# Computational binder design against a flavodoxin-like protein from Campylobacterales

The target is a flavodoxin-like fold domain-containing protein from Campylobacterales.

Target sequence: MKKKTLIIMAHSNPNDSKINKRIKHTLENEEDIVYKDIKSLYQDYNFDVKKEQEDLLNAEKIIFQFPLYWWTAPAILKQWMDDIYTYGFAFTYDDKGAWKALNLQNKEFQMIVTIGGSEEDYKNMKVEVKDCLSSYSITASALGMKELDPYLLYGVDTHKYTNEQLDDIMIEVKEHIL

Starting binder sequence: SSLYSFFERQAERYTEGELLEEVERLYEKAERLRRLAREMEARGRTGVAARLQRRANRLVSKARFFAEFYLQMAEEE

Computed backbone of the complex, before any changes:
């Protein structure tokens, strides 16, 4: 049985990424998926907090989809997290002042990340992409979420994909998140 | 390894009962991926077939790690 899934896609320039646009096109019409291209919805970064929080409440699984720019997500995702993951919605403090996760507890969390450099580039740099993603993993843990393995696609800046290769990638992405 | 550290952090979010359910889910997903990989190989799509197989293998490794983590939790009761 497919889980109700909310996908937050963050891209500072949506027209610059054929892969992320293809993922959007493939997933946005899926029955159990609420797909939100937040740059397109909120060009002024003025988020509808109640609507975003309502979509989070209705979801069993949350996915962040983004290109890895400067070893992190595009800025709009950070602002979305700051504005949406609020005190009294995402977390609170108990009677003793200790941190307490709230409405996002037990939801699944997963990332779909496209990466300009190749796997070999990262090996030569001695950098693990998972380390670059640690702040999102820590956030998910603090909010009581169950983090699943990310989908990582390396080499998107240096590879010219055929339509067949893009179709195969879409099959992989769909199978990864189900 | 960093992979097993990640699996450990994931496993810590589950109760004992949830871990057993997740182990079953992981094996079932690995079986689905292996079937799809064989289908893609038959179509000559060897690149995606190999990637699906590697992902299935990772899911089996995760399932085994989660099962062992469950046994350690049960021993500490």
């Amino acid at each position: 049985m497919k889980k109700k899934t909310l996908i937050i896609m963050a891209h500072s320039n949506p027209n610059d990424s054929k892969i992320n646009k293809r993922i959007k096109h493939t997933l946005e019409n899926e029955e159990d998926i609420v797909y939100k291209d937040i740059k397109s919805l909120y060009q002024d970064y003025n988020f509808d907090v109640k609507k975003e929080q309502e979509d989070l409440l209705n979801a069993e699984k949350i996915i962040f989809q983004f290109p890895l720019y400067w070893w992190t997500a595009p800025a709009i995702l950070k602002q979305w997290m700051d504005d949406i993951y609020t005190y009294g919605f995402a977390f609170t403090y108990d009677d003793k002042g200790a941190w307490k996760a709230l409405n996002l507890q037990n939801k699944e969390f997963q990332m779909i990340v496209t990466i300009g450099g190749s796997e070999e580039d990262y090996k030569n740099m001695k950098v693990e992409v998972k380390d670059c993603l640690s702040s999102y993993s820590i956030t998910a843990s603090a909010l009581g979420m169950k983090e699943l393995d990310p989908y990582l696609l390396y080499g998107v800046d240096t590879h010219k994909y055929t339509n067949e290769q893009l179709d195969d990638i879409m099959i992989e992405v769909k199978e990864h998140i189900l | 390894s960093s992979l097993y550290s990640f699996f450990e952090r994931q496993a810590e979010r589950y109760t004992e009962g949830e871990l057993l359910e997740e182990v079953e889910r992981l094996y079932e997903k690995a079986e689905r991926l292996r079937r799809l990989a064989r289908e893609m190989e038959a179509r000559g799509r060897t690149g995606v077939a190999a990637r699906l197989q590697r992902r299935a293998n990772r899911l089996v490794s995760k399932a085994r790690f989660f099962a062992e983590f469950y046994l350690q939790m049960a021993e500490e009761e």

The structures are computer models, and the binding effects are predictions read from those modelled interfaces, not measurements.

## 1. R13P

If we introduce R13P, what we will see is much looser predicted binding, so the template stays as it was. In the template, R13 sits on the binder's helix 1 and lies against target K146. The model with P13 is too uncertain for its contacts to be read. A likely reason is that proline is a poor fit within a helix and also lacks arginine's long, charged side chain.

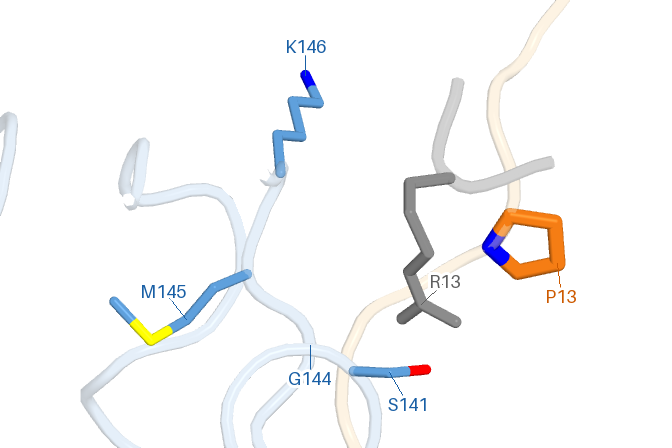
Close-up of R13P laid onto the earlier design's pose, with the old side chain in gray, the new one in orange and target residues S141, G144, M145 and K146 in blue. Throughout, dashed lines are the polar contacts of just the one model drawn; the text counts only contacts that most of the models share.

## 2. R13G

Provided R13G is present, the binder's hold on the target is predicted to loosen, and the template is kept. The starting point is the same helix 1 arginine resting against target K146. Glycine has no side chain to replace it, and again the modelled placement is too unsure to show what G13 does. The loss of the long side chain probably contributes.

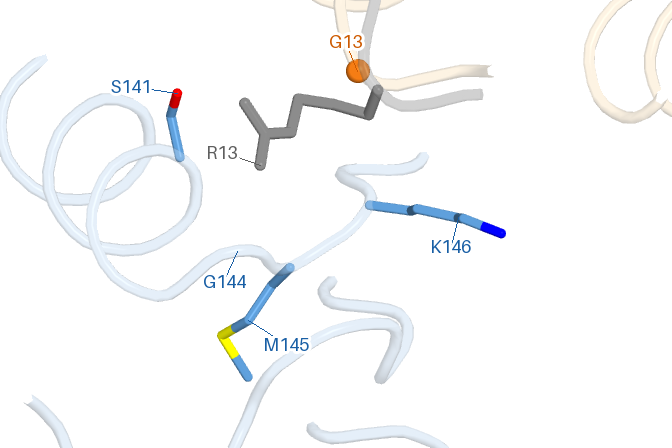
Close-up of R13G, with target residues S141, G144, M145 and K146.

## 3. V48L

With V48L in place, binding to the target is predicted to be stronger than for the template, and the mutation is carried forward. V48 is on the binder's helix 3, where it touches target D168 and E172. L48 keeps both neighbors and also reaches I171. Leucine is larger than valine and equally nonpolar, so the added contact with a greasy isoleucine is a plausible source of the gain.

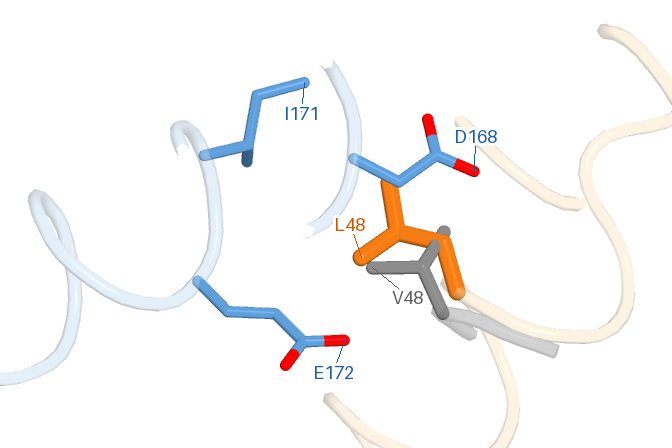
Close-up of V48L, with target residues D168, I171 and E172.

## 4. R32H

If we introduce R32H, what we will see is tighter predicted binding, and the mutation joins V48L in the new template. R32, on the binder's helix 2, forms a salt bridge with target E175. H32 replaces it with a hydrogen bond to the same glutamate. Nearby, binder K29 gives up hydrogen bonds to the backbone of target H176 and L178 and forms a salt bridge with E175 instead. Perhaps the smaller histidine leaves E175 free to pair with K29, but with contacts both gained and lost, the improvement is only partly explained.

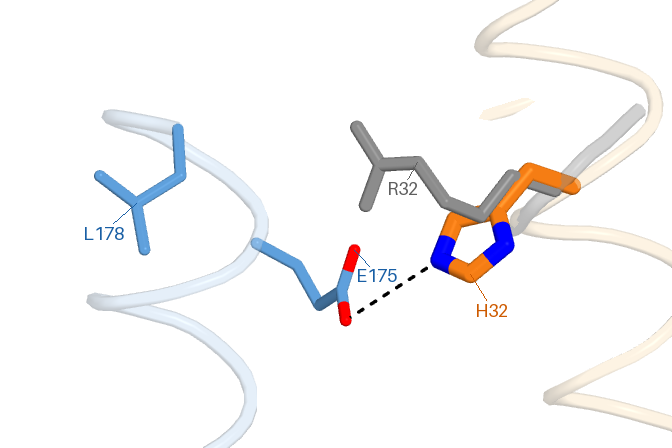
Close-up of R32H, with target residues E175 and L178.

## 5. R58Y

Provided R58Y is present, the binder's hold on the target is predicted to tighten, and the mutation is carried forward. In the current template, R58 on helix 3 has no lasting contact with the target. Y58 hydrogen-bonds to target D149 and lies against it. Binder R55 also shifts, trading a hydrogen bond with target H176 for a salt bridge and closer contact with D149, while F6 loses its contacts with E147 and P150. Tyrosine combines an aromatic ring with a polar hydroxyl, which may suit a site beside an aspartate.

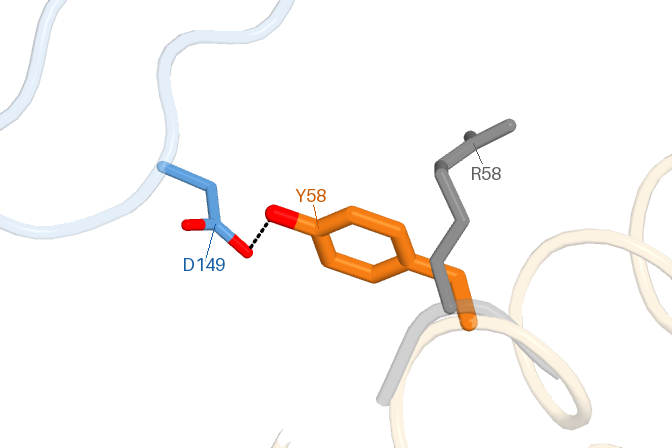
Close-up of R58Y, with target residue D149.

## 6. L59F

With L59F in place, binding to the target is predicted to be much weaker than for the template, which is therefore retained. L59, on the binder's helix 3, makes only marginal contact with target D149. F59 adds an equally slight contact with H176. The larger changes lie elsewhere: Q10 loses its hydrogen bond to D149, R13 its contact with K146, and K29 its salt bridge with E175. R55 regains a hydrogen bond to H176 and K62 comes to rest against D149, but these do not appear to compensate. The bulkier phenylalanine may disturb its surroundings.

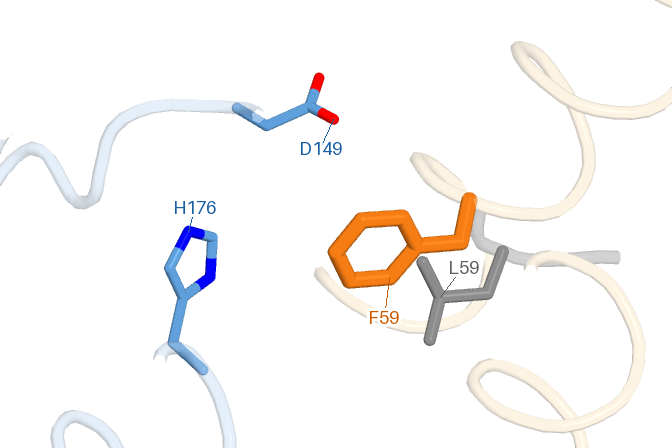
Close-up of L59F, with target residues D149 and H176.

## 7. S5R

If we introduce S5R, what we will see is steady predicted binding, with no gain that would change the template. S5 is on the binder's helix 1 and has no lasting contact with the target. R5 has none either. The longer, positively charged side chain finds no partner in the model, which fits the flat result.

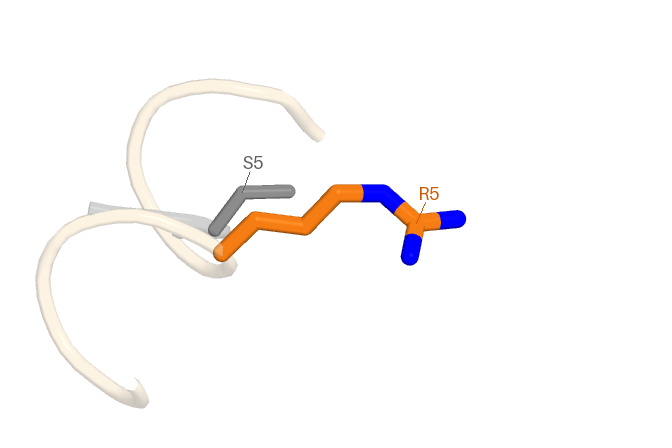
Close-up of S5R, where no target residue is close enough to be drawn.

## 8. R13P

Provided R13P is present, now on the improved template, the binder's hold on the target is predicted to loosen greatly, and the template is unchanged. Here R13 hydrogen-bonds to the backbone of target G144 and lies against G144 and K146. P13 keeps none of this, and the whole binder moves in the model. Q10 loses its hydrogen bonds to D149 and the backbone of E147, and E18 loses its salt bridge with K146, while F7 gains contact with target S141 and A142. Proline cannot supply arginine's polar, charged reach, and its poor fit within a helix may add to the damage.

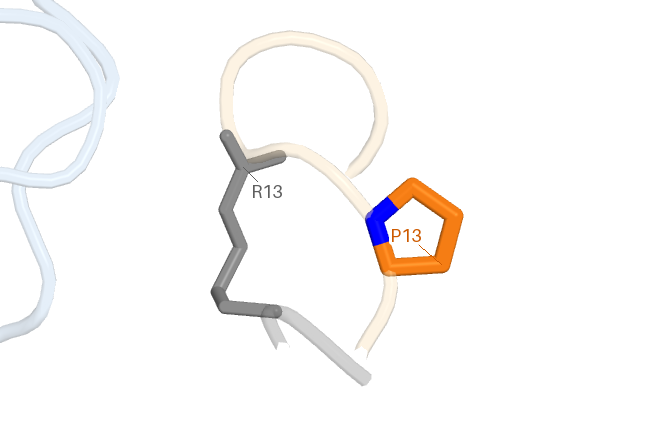
Close-up of R13P with the old binder laid onto the new pose, where no target residue is close enough to be drawn.

## 9. E41R

With E41R in place, binding to the target is predicted to be about the same as for the template, which stays as it was. E41 is on the binder's helix 2, without lasting contact with the target, and R41 is equally detached. The mutation reverses the charge, yet with no target residue nearby the switch seems to have little to act on.

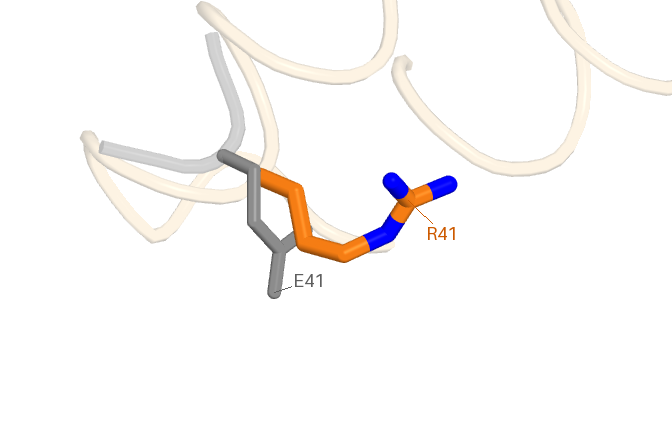
Close-up of E41R, where no target residue is close enough to be drawn.

## 10. L33A

If we introduce L33A, what we will see is looser predicted binding, and the template is kept. L33, on the binder's helix 2, rests against target E175. A33 scarcely reaches it. K29 loses its salt bridge and H32 its hydrogen bond to that same glutamate, and R13 moves off G144. L36 gains contact with target I171 and R55 with E175, while E22 comes near target E108, which has the same negative charge. Alanine's small side chain probably leaves this part of the interface underfilled.

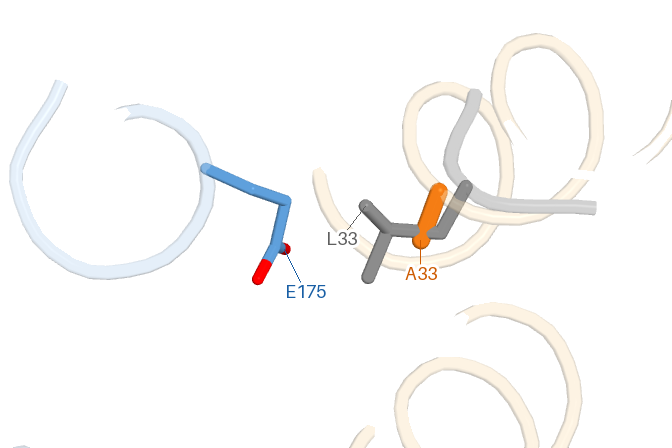
Close-up of L33A, with target residue E175.

## 11. K29Y

Provided K29Y is present, the binder's hold on the target is predicted to loosen, so the mutation is not carried forward. K29, on helix 2, hydrogen-bonds to the backbone of target E175 and forms a salt bridge with its side chain. Y29 keeps the backbone link, hydrogen-bonds to the E175 side chain and lies against it. What disappears is the positive charge facing a glutamate, and that may outweigh the added contact.

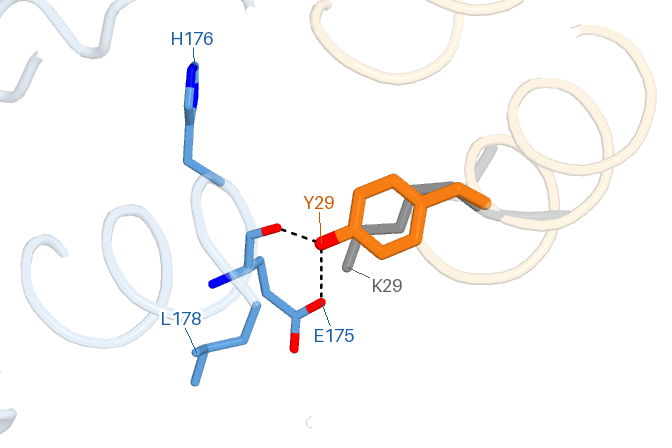
Close-up of K29Y, with target residues E175, H176 and L178.

## 12. R45Y

With R45Y in place, binding to the target is predicted to be weaker than for the template, which remains in use. R45 lies in a binder loop, where it contacts target E164 and forms salt bridges with E164 and D168. Y45 only grazes D168, and R55 loses its contact with D149, though not its salt bridge. The likely cost is the loss of every polar link from position 45 to this acidic patch.

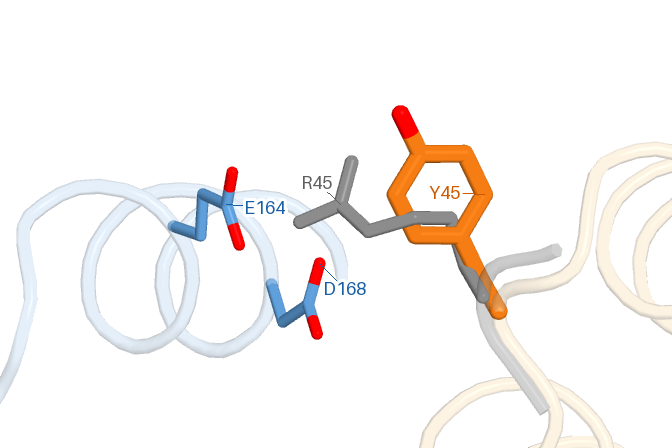
Close-up of R45Y, with target residues E164 and D168.

## 13. R45N

If we introduce R45N, what we will see is steady predicted binding, and the template does not change. The same loop arginine, with its salt bridges to target E164 and D168, gives way to a shorter, uncharged asparagine. N45 loses E164 but hydrogen-bonds to D168. Keeping one polar link to the acidic patch may be enough to hold the prediction level.

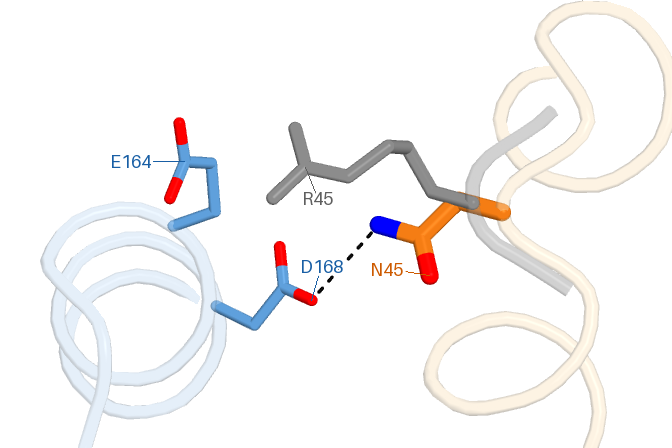
Close-up of R45N, with target residues E164 and D168.

## 14. R13K

Provided R13K is present, the binder's hold on the target is predicted to hold, neither clearly better nor worse, and the template stays. R13 hydrogen-bonds to the backbone of target G144 and touches G144 and K146. K13 turns to S141, hydrogen-bonding to both its backbone and its side chain, and still touches K146. Both residues are long and positively charged, so lysine can plausibly stand in for arginine.

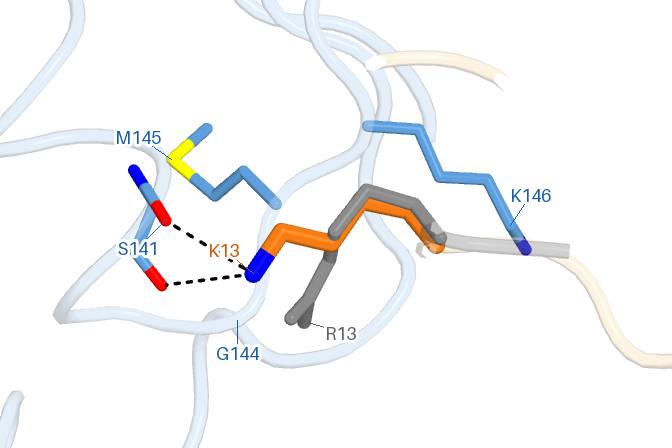
Close-up of R13K, with target residues S141, G144, M145 and K146.

## 15. L36P

With L36P in place, binding to the target is predicted to be far weaker than for the template, which is left unchanged. L36, on the binder's helix 2, lies against target E175. The model with P36 is too uncertain to assign it any contacts. Proline tends to disrupt helices, which probably matters more here than the loss of one leucine contact.

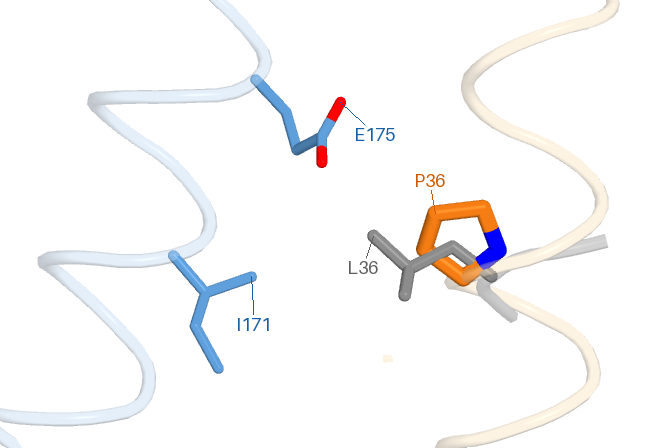
Close-up of L36P, with target residues I171 and E175.

## Final design

The best design carries V48L, R32H and R58Y, and is predicted to bind far better than the starting binder.

Final binder sequence: SSLYSFFERQAERYTEGELLEEVERLYEKAEHLRRLAREMEARGRTGLAARLQRRANYLVSKARFFAEFYLQMAEEE

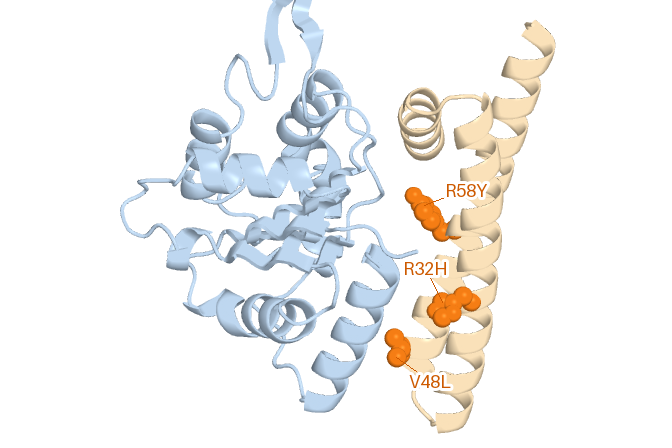
The whole final complex, with the target in pale blue, the binder in pale orange and the side chains that differ from the start as orange spheres.

## What this target wants from a binder

The predictions favor a binder that meets an acidic surface with polar and positively charged side chains, with nonpolar ones set between them. Around target E175, they favor lysine at 29 over tyrosine, histidine at 32 over arginine, and leucine at 33 over alanine. Near D168, I171 and E172, leucine at 48 is preferred to valine.

At D149, tyrosine at 58 is favored over arginine, with R55, Q10 and K62 also in contact, though those three are never varied. Position 45, facing E164 and D168, accepts arginine or asparagine but not tyrosine, so a polar link seems to matter more than a full charge. Position 13, near G144 and K146, accepts arginine or lysine, while glycine and proline are both predicted to weaken binding.

The predictions also advise against proline at the two helix positions where it is tried, 13 and 36, and against phenylalanine at 59. Changes at 5 and 41, away from the target, have little predicted effect. Most positions rest on a single substitution, so these preferences are best treated as starting points for testing.